The site on this target, a DUF4375 domain-containing protein from Brevibacillus, mixes leucine and aromatic side chains with many charged ones, on a surface built from helices, loops and a little strand. A binder had to cover the nonpolar patches without stranding the polar groups beside them.

Target: MYNLWKYIQILKLTGKKEHEGDQLINLLDLQIKFNEVLKKKLTIEEFEQWVYVTPEIAEHYGHALYLELISLDFKGKYIDLDLEQLLTPVMPFGELEYRIIKEELELVASDTNDIDKVLDNIYENYCDGYSFLRFLGLSFALLGGSNGTLIINEGVRELLREEAKRLLRFIEVDKIRITGMFEYDDFRDSEYRIELTNVELMLRKLEEKIQEK

Starting minibinder: MRRVSFSEDDARAFSPAHYLRIVAEVMRIFKRNNLDPDDLSEVLSRLKEVYNRFRRRLARRSRRRRR

In silico complex, binder last:
């Protein structure tokens, strides 16, 4: 009864949006939200509120999934497991994770003003399982410090751009194939996996650039 | 062609000896550049977790191949 009432109120909201010409949330936006709650980058409470106001879930995934989501016991001690069991089967993690990692690397490869934040995200992705990000992740750790602001000269920035471009080439041709959340296959010949086999040399070159004022 | 995400090069790159070399190199860079030791402690903790995750993945793939 209570969950059915929530569902009816949400249907009224969707109809109101349609009459007012508001933009609807697309499939990718839904998948990003699901990914964020599964990665614990979004709190359970924030996700719950978002679910109640996002009837587009039913439009893309069907009414059955949406009814199950709004019927979950979000205050229950098993909510994390319930969310994982409900959402994991419908998530295209390979494709979604590919887009996320590719976009982060493209920002490093460009002249983004947000390099500190992008490298922080790459560091977290490296730590969580994308080992091919090793040089970029370690570079953040060495450059970032506790103050949260990187002081990056042009020599350092060029090294980071070169590594990002190197990795992008492998990802775009499926030599590095992202297959799930923090899971990937590496089809590169060993001489190209330098961030795994010889990262010490890369880090010494980074240090040399840091010291070149 | 059958390609897996972990090879002999990957196993060597995340061997205990290689992990210790990377830890030593990171520590040396922090000291030479006078970086914050609290940040070093956090980085070393994250490197240990990365190493442990990789070693667990290797162990799972090894068991699968021996089947």

The binder had three helices, and each trial made replacements in the parent, the best design up to that point. Residues numbered up to 67 are the binder's, and all higher numbers are the target's. Every structure and binding change described here came from a computational prediction, not a measurement.

## Trial 1: the N-terminus

R2→T + V4→W + F6→A outperformed the starting design in silico. None of the original residues had held a steady target contact. T2 now grazed F187 and A6 grazed D186 and R193, while W4 found no lasting partner. Elsewhere, binder D9 packed against R193 and H18 against T197, although R53 lost its salt bridge to D128. No single replacement could be credited, and all three were carried forward.

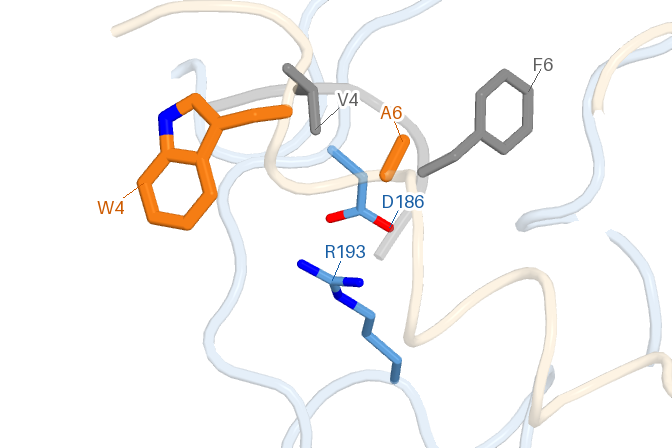
F6→A and V4→W with target D186 and R193; in the close-ups, old side chains are gray, new ones orange and target residues blue. In every panel, a dashed line is a polar contact in that particular model; the discussion ignores those that don't recur across predictions.

## Trial 2: position 25

With E25→L, predicted binding was weaker. The glutamate, in helix 2, had formed a salt bridge with target R204, despite lying near the like-charged E207. Leucine packed against E200 and L203 instead, and the binder shifted. The added nonpolar contact apparently did not make up for the lost charge pair.

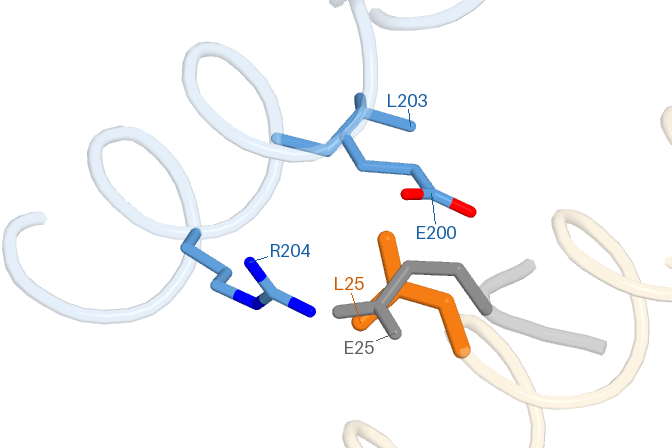
E25→L with target E200, L203 and R204.

## Trial 3: positions 6, 36 and 50

A6→F + D36→S + V50→I came out behind in the prediction. Phenylalanine lost alanine's light contact with D186 and R193, and loop position 36 had no steady partner either way. In helix 3, I50 reached Y123 and Y126 as well as valine's partner C127. The pose moved, however, and binder F14 stopped packing on R134. The costly replacement was not isolated.

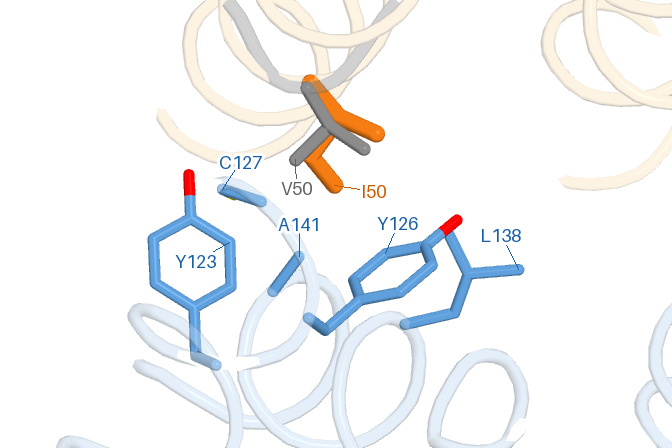
V50→I with target Y123, Y126, C127, L138 and A141, the old binder laid onto the new pose.

## Trial 4: positions 13, 39 and 47

A13→I + D39→N + L47→K was a far poorer predicted binder, with no reliable placement on the target. In the parent, A13 had rested on L196 and T197, D39 had brushed S146, and L47 had packed against L138. Putting a charge against that leucine was one plausible cause, and crowding at position 13 another.

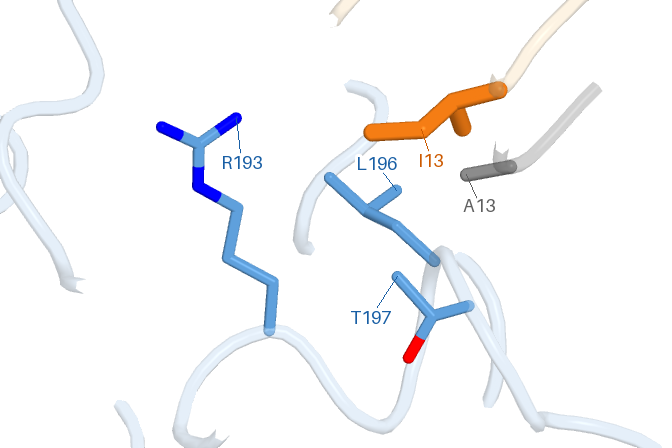
A13→I with target R193, L196 and T197.

## Trial 5: position 25

E25→I underperformed the parent by a wide margin in silico. Like leucine, isoleucine traded the R204 salt bridge for packing on E200 and L203, and the pose shifted. Binder D10 gained a salt bridge with R134, but H18 lost a hydrogen bond to E200. Isoleucine branches close to the backbone and suits helices less well than leucine, which may explain the larger penalty.

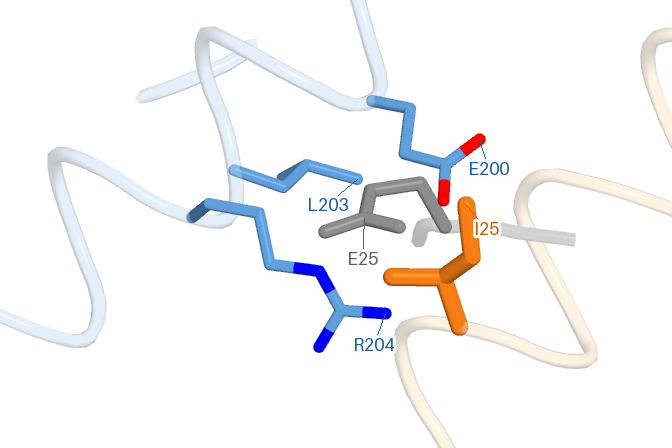
E25→I with target E200, L203 and R204.

## Trial 6: positions 9, 13 and 26

D9→N + A13→E + V26→S came out ahead in the prediction. In helix 1, N9 gave up aspartate's salt bridge with R193, hydrogen-bonded to Y184 and D186, and packed on L196. An amide can donate hydrogen bonds where a carboxylate cannot, which suits an acidic neighbor such as D186. E13 kept alanine's packing and added a backbone hydrogen bond to R134, while S26 only skimmed L142.

The binder also settled into a new pose, with W4 and A6 pairing backbone to backbone with target strand residues D186 and Y184. That pairing may have contributed to the gain. The three replacements entered the parent together.

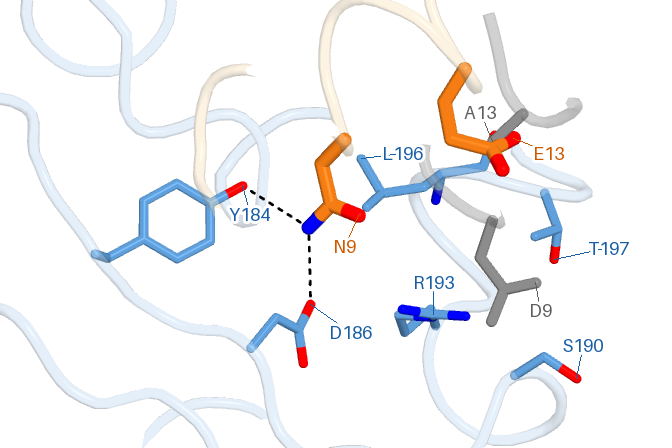
A13→E and D9→N with target Y184, D186, S190, R193, L196 and T197.

## Trial 7: positions 4, 25 and 47

Predicted binding was much weaker with W4→F + E25→D + L47→K, and the model could not dock the variant with confidence. W4 had lain against R193, an arrangement that suits a broad aromatic ring, and E25 had reached L203 and R204. Both side chains became smaller, while a charge again replaced L47, near L138 and A141. Any of these could have mattered.

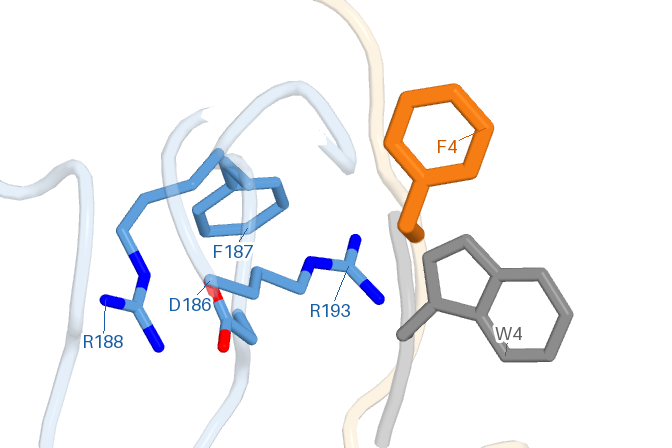
W4→F with target D186, F187, R188 and R193.

## Trial 8: positions 12, 46 and 57

R12→K + R46→H + R57→I fell far behind in the prediction and yielded no dependable pose. R12 had merely sat near the like-charged R193. R46, in helix 3, had packed against Y123, F140, A141 and G144 and hydrogen-bonded to the backbone of the last two. R57 had bonded to the backbone of C127. Histidine lacks arginine's reach and isoleucine has no polar tip, so both sets of contacts were probably compromised.

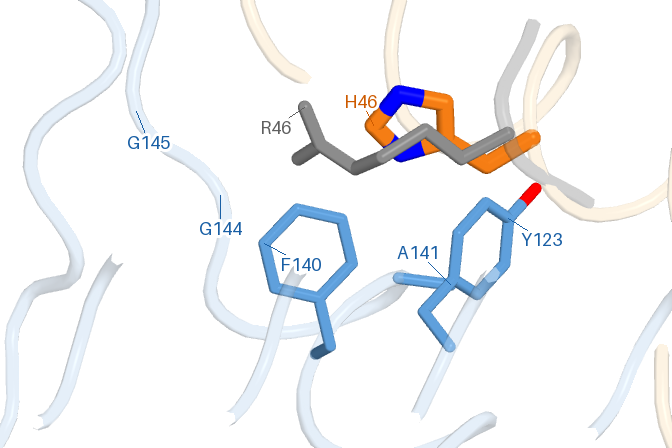
R46→H with target Y123, F140, A141, G144 and G145.

## Trial 9: positions 3, 29 and 46

R3→H + I29→L + R46→A heavily underperformed in silico, leaving the binder's position uncertain. R3 had packed on D185 and F187, and I29 on L142 and E207. Alanine could supply neither the long stem nor the hydrogen-bonding tip of R46, making that replacement a likely but unproven cause.

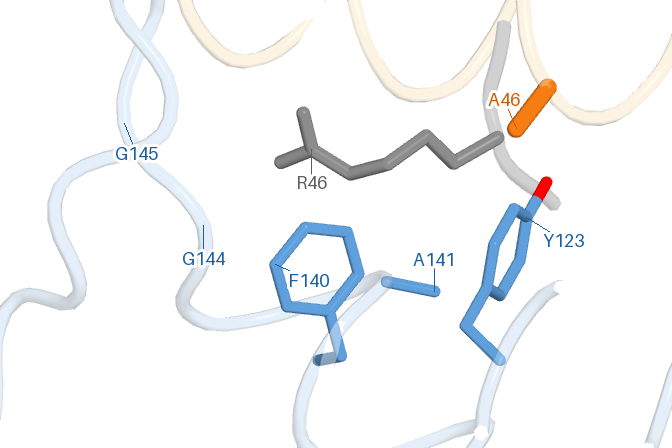
R46→A with target Y123, F140, A141, G144 and G145, the variant laid onto the earlier design's pose.

## Trial 10: positions 12, 33 and 53

R12→Q + N33→S + R53→M made a much poorer predicted binder, for which no trustworthy complex emerged. R53 had formed salt bridges with E124 and D128 while packing on C127, and methionine could offer only the packing. Serine shortened the side chain that had met I210, and glutamine removed a like charge near R193. The lost salt bridges were a reasonable suspect.

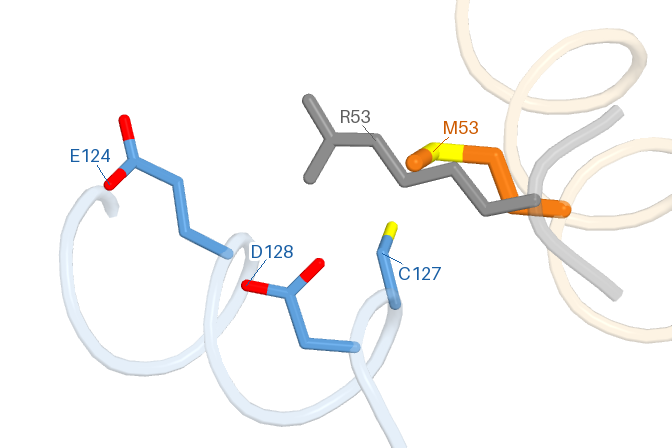
R53→M with target E124, C127 and D128.

## Trial 11: positions 5, 35 and 46

S5→G + L35→F + R46→H left predicted binding far weaker and the pose unresolved. S5 had only brushed Y184 and D185, and L35 had no steady contact. The loss of R46 again stood out, though glycine could also have loosened the segment paired with the target strand.

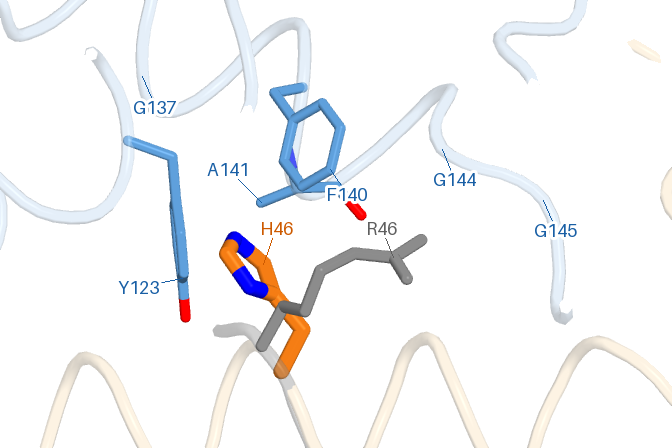
R46→H with target Y123, G137, F140, A141, G144 and G145, the variant laid onto the earlier design's pose.

## Trial 12: positions 5, 37 and 50

S5→T + P37→Q + V50→I was a better predicted binder and became the parent. The replaced positions kept their contacts: slight ones with Y184 and D185 at 5, none at 37, and packing on Y123, Y126 and C127 at 50. New packing appeared along helix 2, where I22 met E200, S26 met L142 and I29 met L203, suggesting an indirect effect. V50→I had also been part of the losing set in trial 3, so its own contribution remained unclear.

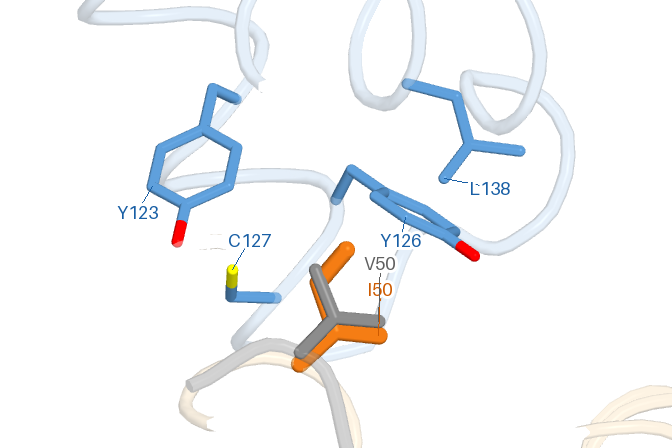
V50→I with target Y123, Y126, C127 and L138.

## Trial 13: position 5

T5→E came out well behind the parent in the prediction. Glutamate touched Y184 and D185 as lightly as threonine had, but the helix 2 packing gained in trial 12 disappeared. Repulsion from the acidic D185 was a possible cause, although the contacts at position 5 did not themselves explain the drop.

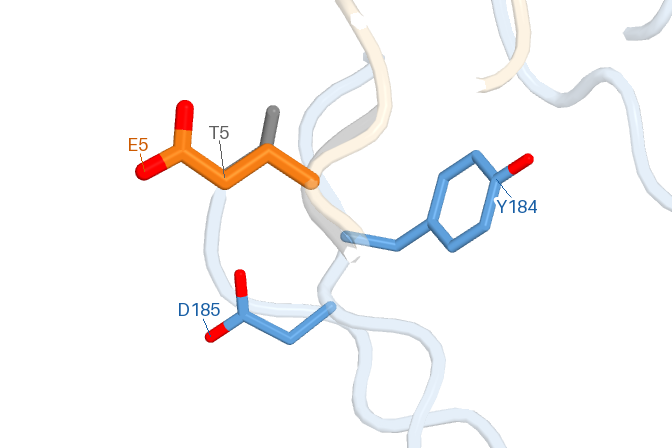
T5→E with target Y184 and D185.

## Trial 14: positions 32, 33 and 39

For R32→K + N33→D + D39→N, predicted binding was much weaker. K32 lost arginine's salt bridge with E207. N33 had hydrogen-bonded to E207 and Q211 and packed on I210, whereas D33 simply put a negative charge near E207. N39 kept the hydrogen bond to the S146 backbone but no longer packed on G145. Farther away, N9 lost its bond to D186. The poorer charge match around E207 seemed the likeliest explanation.

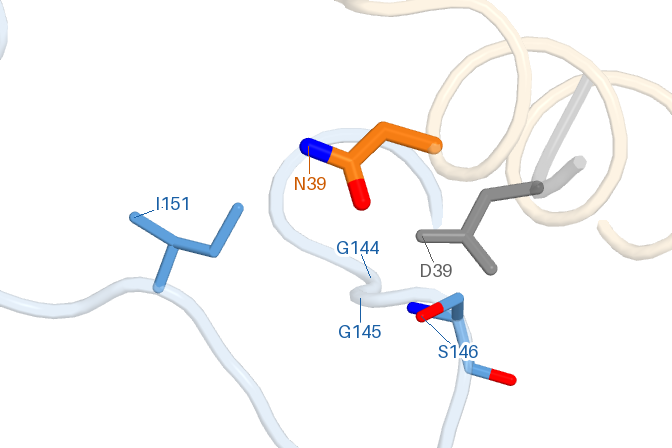
D39→N with target G144, G145, S146 and I151.

## Trial 15: positions 12, 33 and 54

R12→Q + N33→R + F54→V underperformed in silico. Q12 gained a hydrogen bond to R193, and V54 lost a faint contact with C127. R33 abandoned E207 and Q211 to bond with the backbone of L142, L143 and G144, while binder R46 lost its bonds to A141 and G144. The two arginines may have competed for the same stretch of backbone.

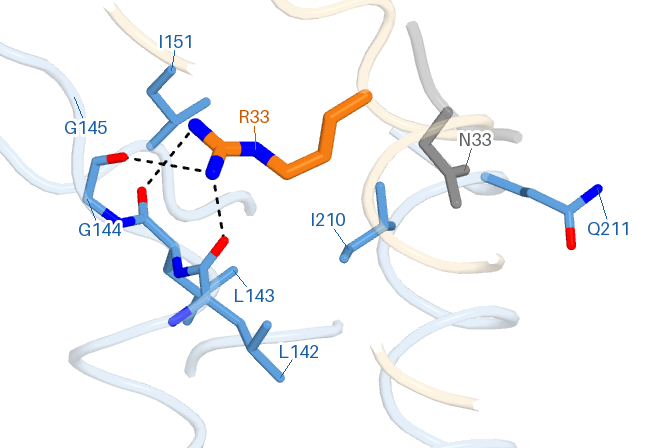
N33→R with target L142, L143, G144, G145, I151, I210 and Q211.

## Trial 16: positions 25, 26 and 42

E25→D + S26→V + E42→R was a poorer predicted binder. In this parent E25 packed on L203 without the earlier salt bridge, and the shorter aspartate lost that packing and sat near the like-charged E200. V26 made less contact with L142 than serine had. R42 gained a hydrogen bond to the G144 backbone, but binder D39 lost its bond to S146. The losses appeared to outweigh the new bond.

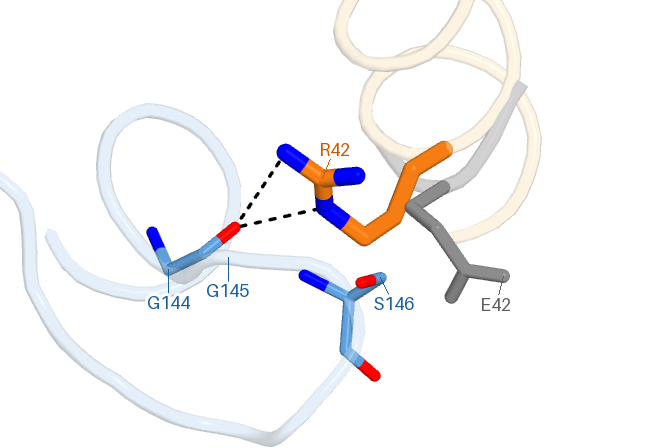
E42→R with target G144, G145 and S146.

## Trial 17: position 22

I22→V outperformed the parent in silico and was kept. Isoleucine, in helix 2, had packed against R134, L138, V199 and E200. Valine retained only the nonpolar partners, L138 and V199. The smaller side chain may have fitted that patch without crowding the charged residues beside it.

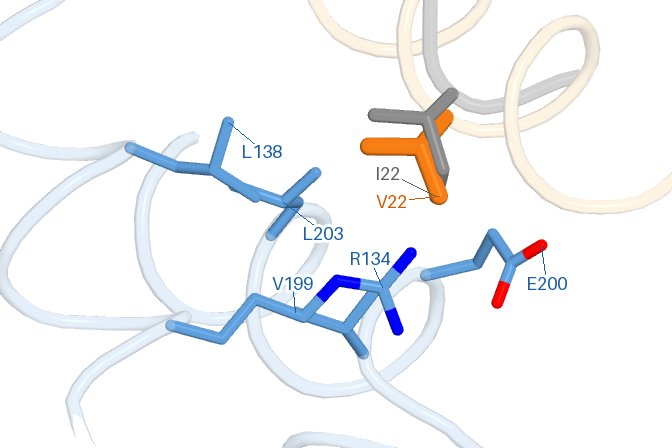
I22→V with target R134, L138, V199, E200 and L203.

## The resulting design

The best design overall came from trial 17 and carried the replacements from trials 1, 6, 12 and 17. Its predicted binding was far stronger than that of the starting design, and its interface was modelled with confidence.

Final sequence: MTRWTASENDAREFSPAHYLRVVAESMRIFKRNNLDQDDLSEVLSRLKEIYNRFRRRLARRSRRRRR

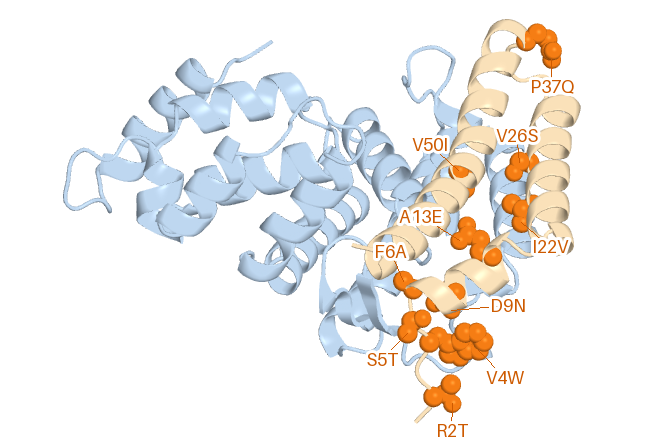
The final complex, with the target pale blue, the binder pale orange and side chains that differ from the start as orange spheres.

## What the target wants

The predictions favored an N-terminal segment paired backbone to backbone with target Y184 and D186, with W4 against R193 and a small residue at 6. In helix 1, they favored polar side chains: N9 bonding to Y184 and D186, and E13 to Y126, S131 and R134. Helix 2 did best with a compact nonpolar residue at 22 against L138 and V199, glutamate at 25, I29 on L203, and R32 and N33 meeting E207. Helix 3 placed R46 along Y123 and the backbone around A141, I50 on Y123, Y126 and C127, and R53 against E124 and D128.

Single replacements argued against glutamate at 5 and leucine or isoleucine at 25. Combined replacements argued, less directly, against shortening R46, neutralizing R53, placing lysine at 47, or substituting N33, especially with an acid beside E207.